A tryptophan on one of the target's helices is the largest side chain in this binding site, which runs along that helix and onto a neighbouring loop bearing a tyrosine. The target is a retrotransposon Copia-like N-terminal domain-containing protein from Cajanus cajan, possibly just one domain of it, and the binder was a 68-residue minibinder. Every complex here was modelled, so the structures and binding outcomes are predictions rather than measurements.

Target sequence: MAEIREETKEQGKPLRSTYDLNSNDGPGNIITQVQLRGENYDEWARAMRASLRARRKWGFIDGAIKQPKEGTIEMEDWWTVQSTLVSWILNTIEPNLRSTISYMENARDLWEDIRERFSITN

Starting binder: SDRKLQKLILESFANALQGAGFSEEEVLEQLREMAFKAAERQGLDGSEEEINEVLDEVIEEVREAFNQ

This is the structural model for those sequences.
Amino acid sequence: MAEIREETKEQGKPLRSTYDLNSNDGPGNIITQVQLRGENYDEWARAMRASLRARRKWGFIDGAIKQPKEGTIEMEDWWTVQSTLVSWILNTIEPNLRSTISYMENARDLWEDIRERFSITN
Amino acid sequence: SDRKLQKLILESFANALQGAGFSEEEVLEQLREMAFKAAERQGLDGSEEEINEVLDEVIEEVREAFNQ
């Protein structure tokens, strides 16, 4: 008796495939045709979210996929994905908005900064 | 240590900007800014020399990448 019950919450850990990037998913790619121009934040966000979901990377943006602990083997994979995601986001931002962007290494932080700056508020 | 992690983060950021088509000068400018912001977030004091050493290593890698 009393062995540790298998927990279904093991499914909460990122699968190794979570970090996979297809050969067609290079950091220089344009993953949506919608460019962020400022006033079109909602349109841009919907297009980006759809594209990232299709690539199974939206979890990095909404926080469902957590950064691994320091010293783990997955840390390099994590930063490789972060680099790709940041590049994809930046490649959809109209160049004349560059001076208004706080460039960040973490894709979720970059996304949230863009949302705070360009989403419709009071 | 923190040094290895800091270098990995700076390299990741430089690679992201290069993938987004930033010029060499734009990449270097953003690396310097990010290094200072990262130091402030971690509360490092007197660490400007250590951060600059890591930054210089990544800057050299970036310059070499653009000079291929």

The binder's first helix lay against target residues M75 to N91, including the tryptophan, W79. Both this helix and the second also reached the target's loop at Y103, M104 and E105. Each variant was compared with the parent sequence, meaning the best design up to that point. All mutations were in the binder.

The first variant was I9V/N15P, both in helix 1. I9 had packed against the target's W79 and E105, while N15 only grazed S83. Computed binding went down sharply, and no reliable complex emerged. Valine offers less packing surface and proline disrupts helical hydrogen bonding. The proline is the natural suspect, but the two were not tested separately.

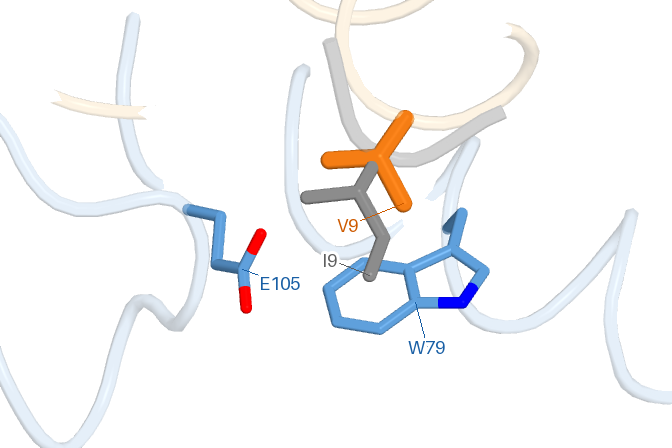
I9V beside target W79 and E105, with the old side chain in gray, the new one in orange and target residues in blue. Only one of the repeated predictions is pictured each time, with dashes for its possible hydrogen bonds; some don't hold up in repeat predictions, and the text doesn't count them.

G19L added a side chain near the end of helix 1, where the glycine backbone had hydrogen bonded to the target's S87 and N91. The result was a large drop in computed binding, with no convincing placement of the binder. Glycine probably allowed a close approach that leucine obstructed.

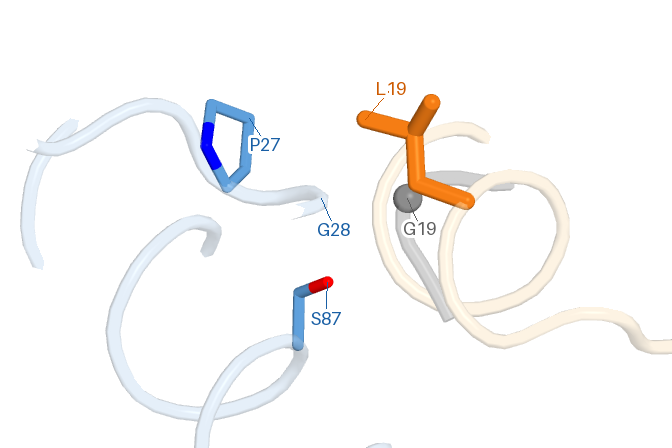
G19L with target P27, G28 and S87.

F22, in the loop after helix 1, had packed against the target's L90, R98 and Y103. With F22Y, computed binding fell a long way and the docking became uncertain. Tyrosine adds only a hydroxyl, but there may have been neither room nor a hydrogen bonding partner for it.

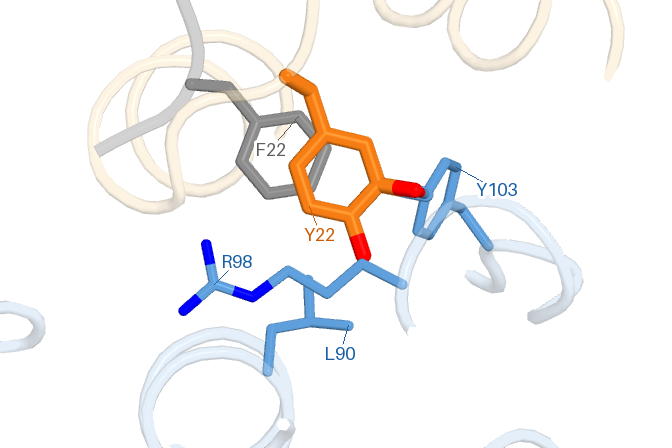
F22Y with target L90, R98 and Y103.

R41H changed a helix 2 residue that had no consistent contact with the target. Computed binding went down steeply, leaving no trustworthy pose. The contacts did not explain this, although losing a positive charge near the target's E105 could have mattered.

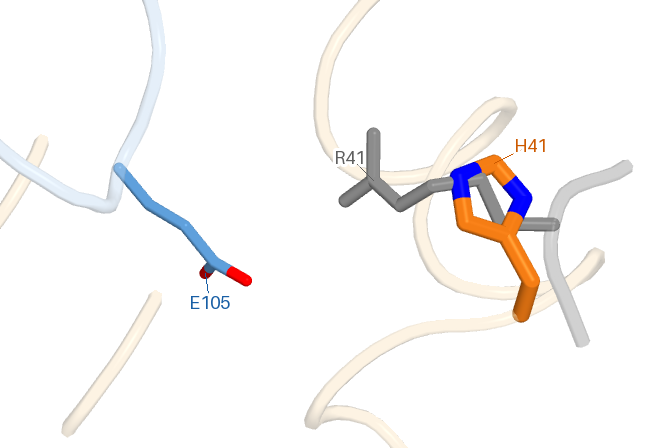
R41H with target E105.

A38I also altered a helix 2 position with no regular target contact. This time computed binding went up. I38 made no steady contact either, but the binder's M34 now packed on the target's M104, and its K37 hydrogen bonded to the backbone of Y103. The larger side chain may have acted indirectly by adjusting how helix 2 sat. A38I became part of the parent sequence.

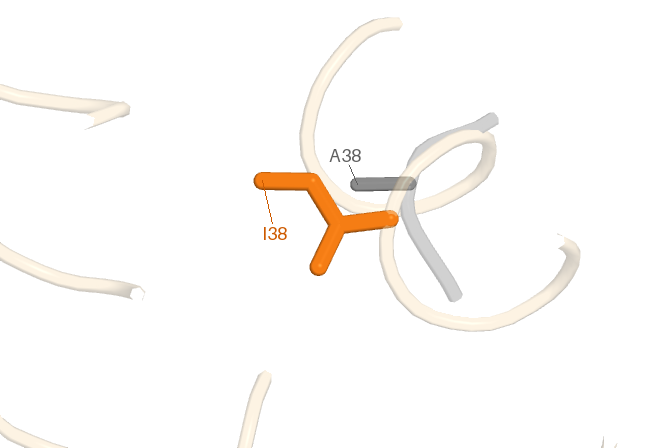
A38I, with no target residue near enough to be drawn.

Next came M34K, at the helix 2 methionine that lay against the target's M104 and E105. Computed binding dropped heavily, and the model could not settle on a complex. Lysine might have been expected to pair with E105, but its long, charged side chain apparently did not suit this spot against the loop.

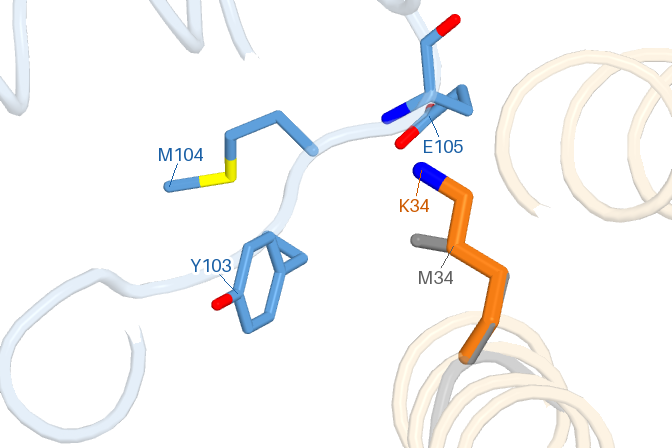
M34K overlaid on the parent's pose, with target Y103, M104 and E105.

A16 in helix 1 had nestled against the target's S83, V86 and S87, with backbone hydrogen bonds to both serines. A16Y sent computed binding far down. No dependable pose remained, most likely because a ring could not fit where a methyl group had met the target helix.

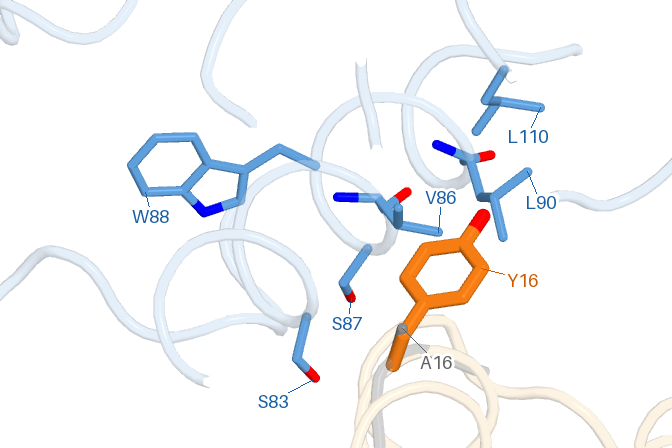
A16Y overlaid on the parent's pose, with target residues including S83, V86, S87 and L90.

L5A/K37M changed both helices. L5 had packed on the target's E70 and M75, and K37 had supplied the hydrogen bond to the Y103 backbone. Computed binding was much lower, without a credible docking arrangement. Alanine shortened the reach of position 5, while methionine removed a charge and a side-chain hydrogen bond donor. Either or both could have been responsible.

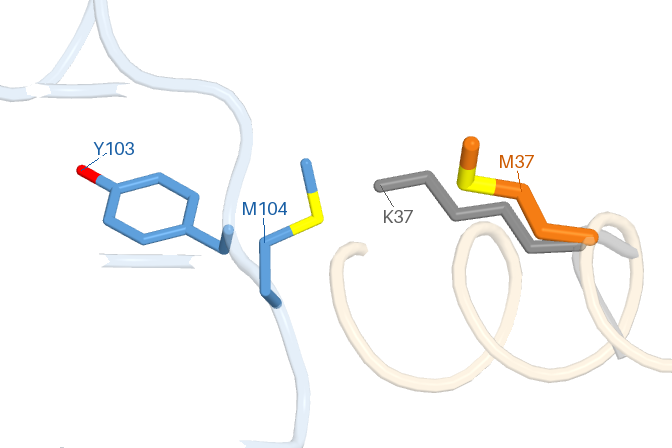
K37M overlaid on the parent's pose, with target Y103 and M104.

F13L replaced the helix 1 ring that rested on the target's Y103, M104 and E105. Computed binding went down by a wide margin. L13 only brushed M104, and the binder's N-terminal end also lost contacts: L5 left E70 and M75, and D2 was no longer near E70. The broad ring probably held the binder against the loop in a way that leucine could not.

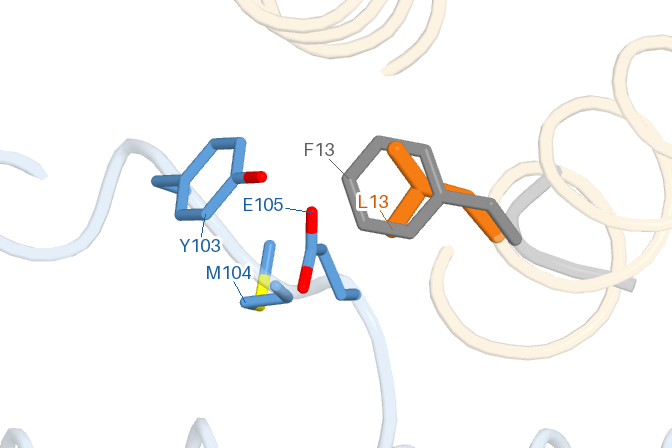
F13L with target Y103, M104 and E105.

L5Q/F22L changed the two ends of the interface, where L5 had touched the target's E70 and M75, and F22 its L90, R98 and Y103. Computed binding rose. Q5 kept only E70, L22 kept only Y103, and the binder's L17 gained packing on Y103. Meanwhile A16 stopped packing on S87, M34 left M104, and K37 lost its hydrogen bond.

The smaller residue at 22 may have let the binder settle differently around Y103, and glutamine may suit an acidic neighbour, but neither mutation could be credited alone. Evidently the K37 hydrogen bond was dispensable in this setting. Both mutations were carried forward alongside A38I.

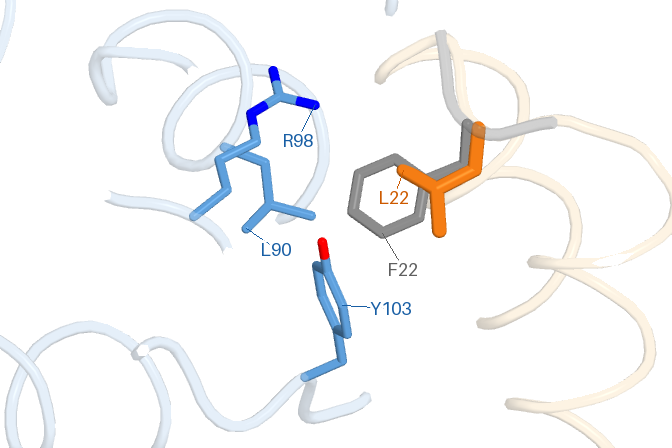
F22L with target L90, R98 and Y103.

S12T/A20R altered two small helix 1 residues. S12 had packed on the target's W79 and hydrogen bonded to its backbone, while its own backbone bonded to S83. A20 had packed on L90, with backbone hydrogen bonds to S87 and R98. Computed binding fell drastically and the pose became unreliable. Both mutations added bulk at close contacts, and arginine also brought positive charge near R98, so the cause could not be assigned to either.

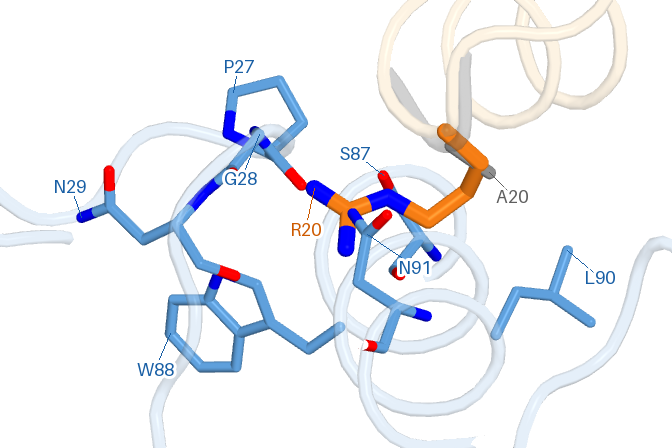
A20R overlaid on the parent's pose, with target residues including P27, G28, S87, L90 and N91.

M34F put a ring at a position whose methionine now packed only on the target's E105. Down went computed binding, again by a lot, with no well-defined complex. A rigid aromatic group was plausibly too bulky beside the loop.

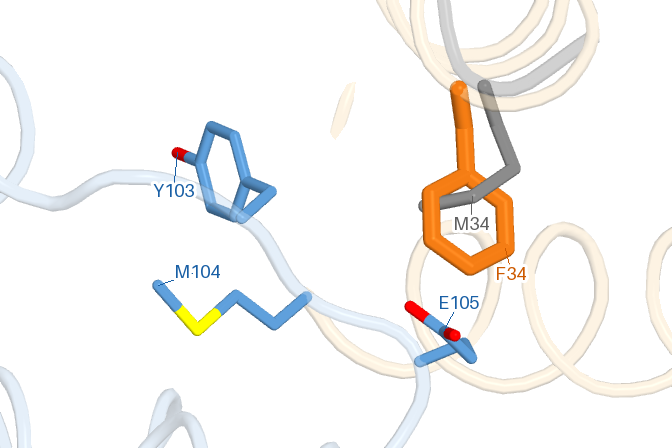
M34F overlaid on the parent's pose, with target Y103, M104 and E105.

S12I changed only the serine that sat against the target's W79 and S83. It produced a steep fall in computed binding, and the binder had no clear placement. Isoleucine removes the hydroxyl that bonded to the W79 backbone and adds a branched side chain. Threonine is also branched, so crowding would fit both substitutions, though S12T was never tried alone.

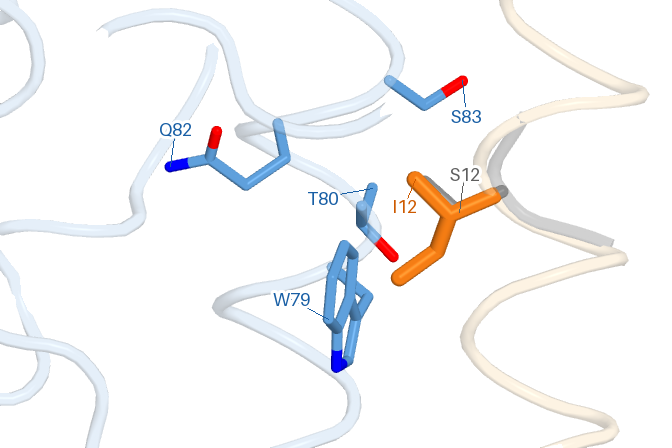
S12I overlaid on the parent's pose, with target W79, T80, Q82 and S83.

A16W returned to the alanine that packed on the target's S83 and V86 and made backbone hydrogen bonds to S83 and S87. Computed binding sank far below that of the parent sequence, and no believable complex formed. Together with A16Y, this suggested that the helices met too closely here to admit an aromatic ring.

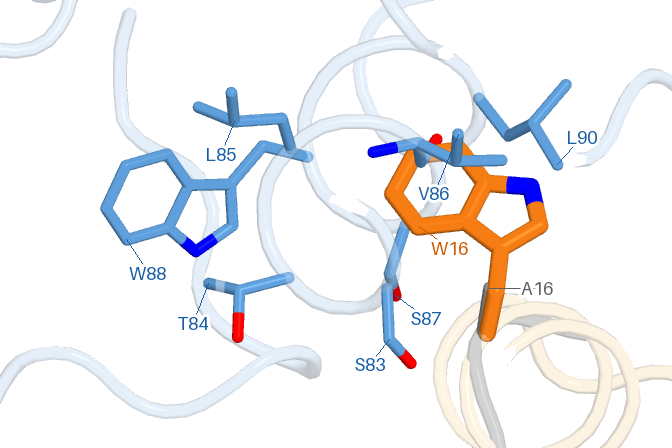
A16W overlaid on the parent's pose, with target residues including S83, V86, S87 and L90.

M34N exchanged the methionine resting on the target's E105 for a shorter, polar residue. Computed binding went up. N34 itself made only a glancing contact with Y103, but the binder's I38 now packed on E105, Q42 on W79, and L8 once more on M75. A smaller residue may have let the later part of helix 2 move closer, which would also fit the losses with long lysine and bulky phenylalanine. M34N joined the parent sequence.

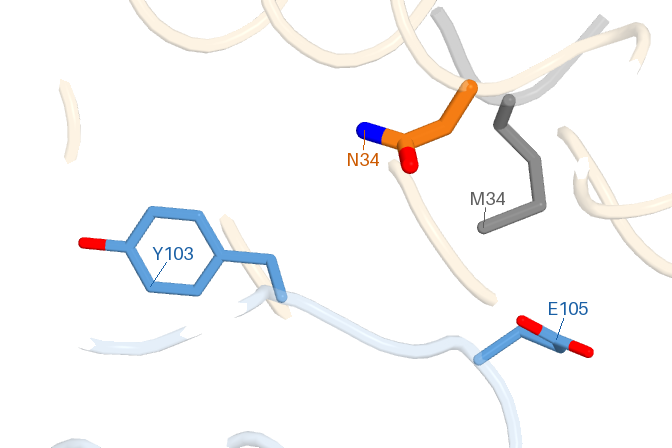
M34N with target Y103 and E105.

N15D introduced a negative charge in helix 1, where asparagine had only skimmed the target's S83. Computed binding stayed about level. Aspartate touched S83 just as lightly, suggesting a peripheral position that tolerated a similarly sized residue. The parent sequence kept N15.

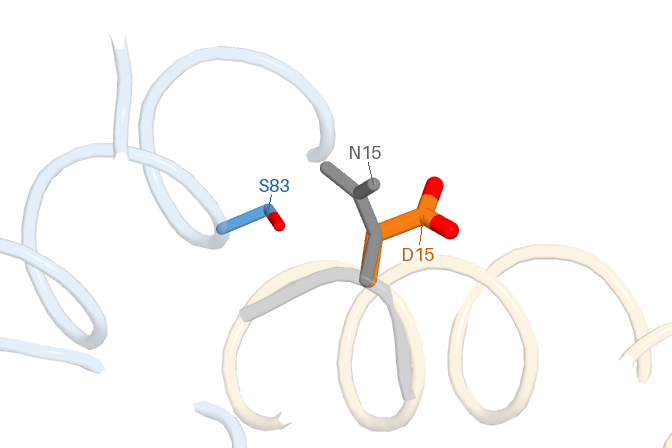
N15D with target S83.

D2S/Q5L changed the N-terminal end. D2 had sat near the like-charged E70 of the target, and Q5 by now made only faint contacts with Q67, E70 and M75. Computed binding was essentially unchanged. S2 lightly touched E70 without the charge repulsion, and L5 packed on E70 and M75 again. These apparent gains may have counted for little at the edge of the site, or the mutations may have offset each other. Neither was kept.

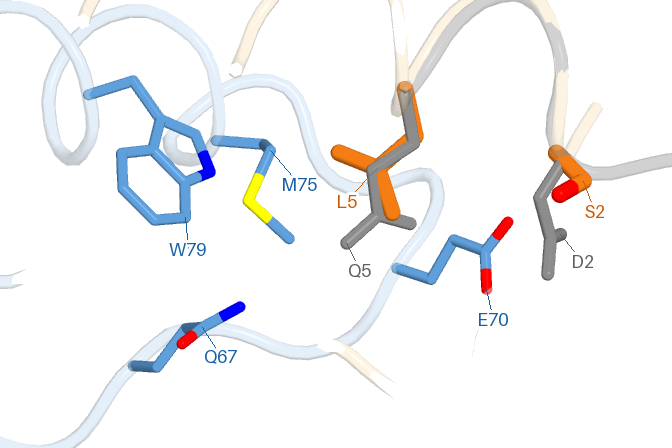
Q5L and D2S with target Q67, E70, M75 and W79.

The best design overall was therefore L5Q/F22L/M34N/A38I. Its computed binding was far above that of the starting binder, and its interface was modelled with confidence.

Final binder: SDRKQQKLILESFANALQGAGLSEEEVLEQLRENAFKIAERQGLDGSEEEINEVLDEVIEEVREAFNQ

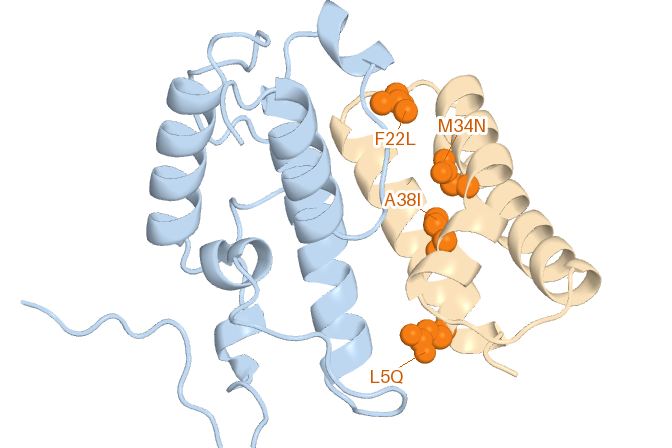
The final complex, with the target in pale blue, the binder in pale orange and the side chains that differ from the start as orange spheres.

For this target, the predictions favor a binder helix with small residues facing the stretch from W79 to N91. That means a serine at 12 to hydrogen bond with the W79 backbone, alanine at 16 and glycine at 19, with alanine retained at 20 against L90. Larger hydrophobic residues flank this close approach: L8 and I9 pack around the target's W79, F13 spans Y103 to E105, and L17 and L22 join Q30 against Y103. Position 13 favored its aromatic ring over leucine.

On helix 2, the predictions favor a compact, polar residue at 34 and isoleucine at 38. In the final model, I38 packed on the target's E105, R41 formed a salt bridge with it, and Q42 hydrogen bonded to it while packing on W79. Positions 2, 5 and 15 looked more forgiving, at least for modest substitutions.

The changes to avoid, according to these predictions, are added bulk at 12, 16 or 19, leucine at 13, tyrosine at 22, lysine or phenylalanine at 34, and histidine at 41. Proline at 15 and arginine at 20 are also doubtful, though each was seen only alongside another mutation.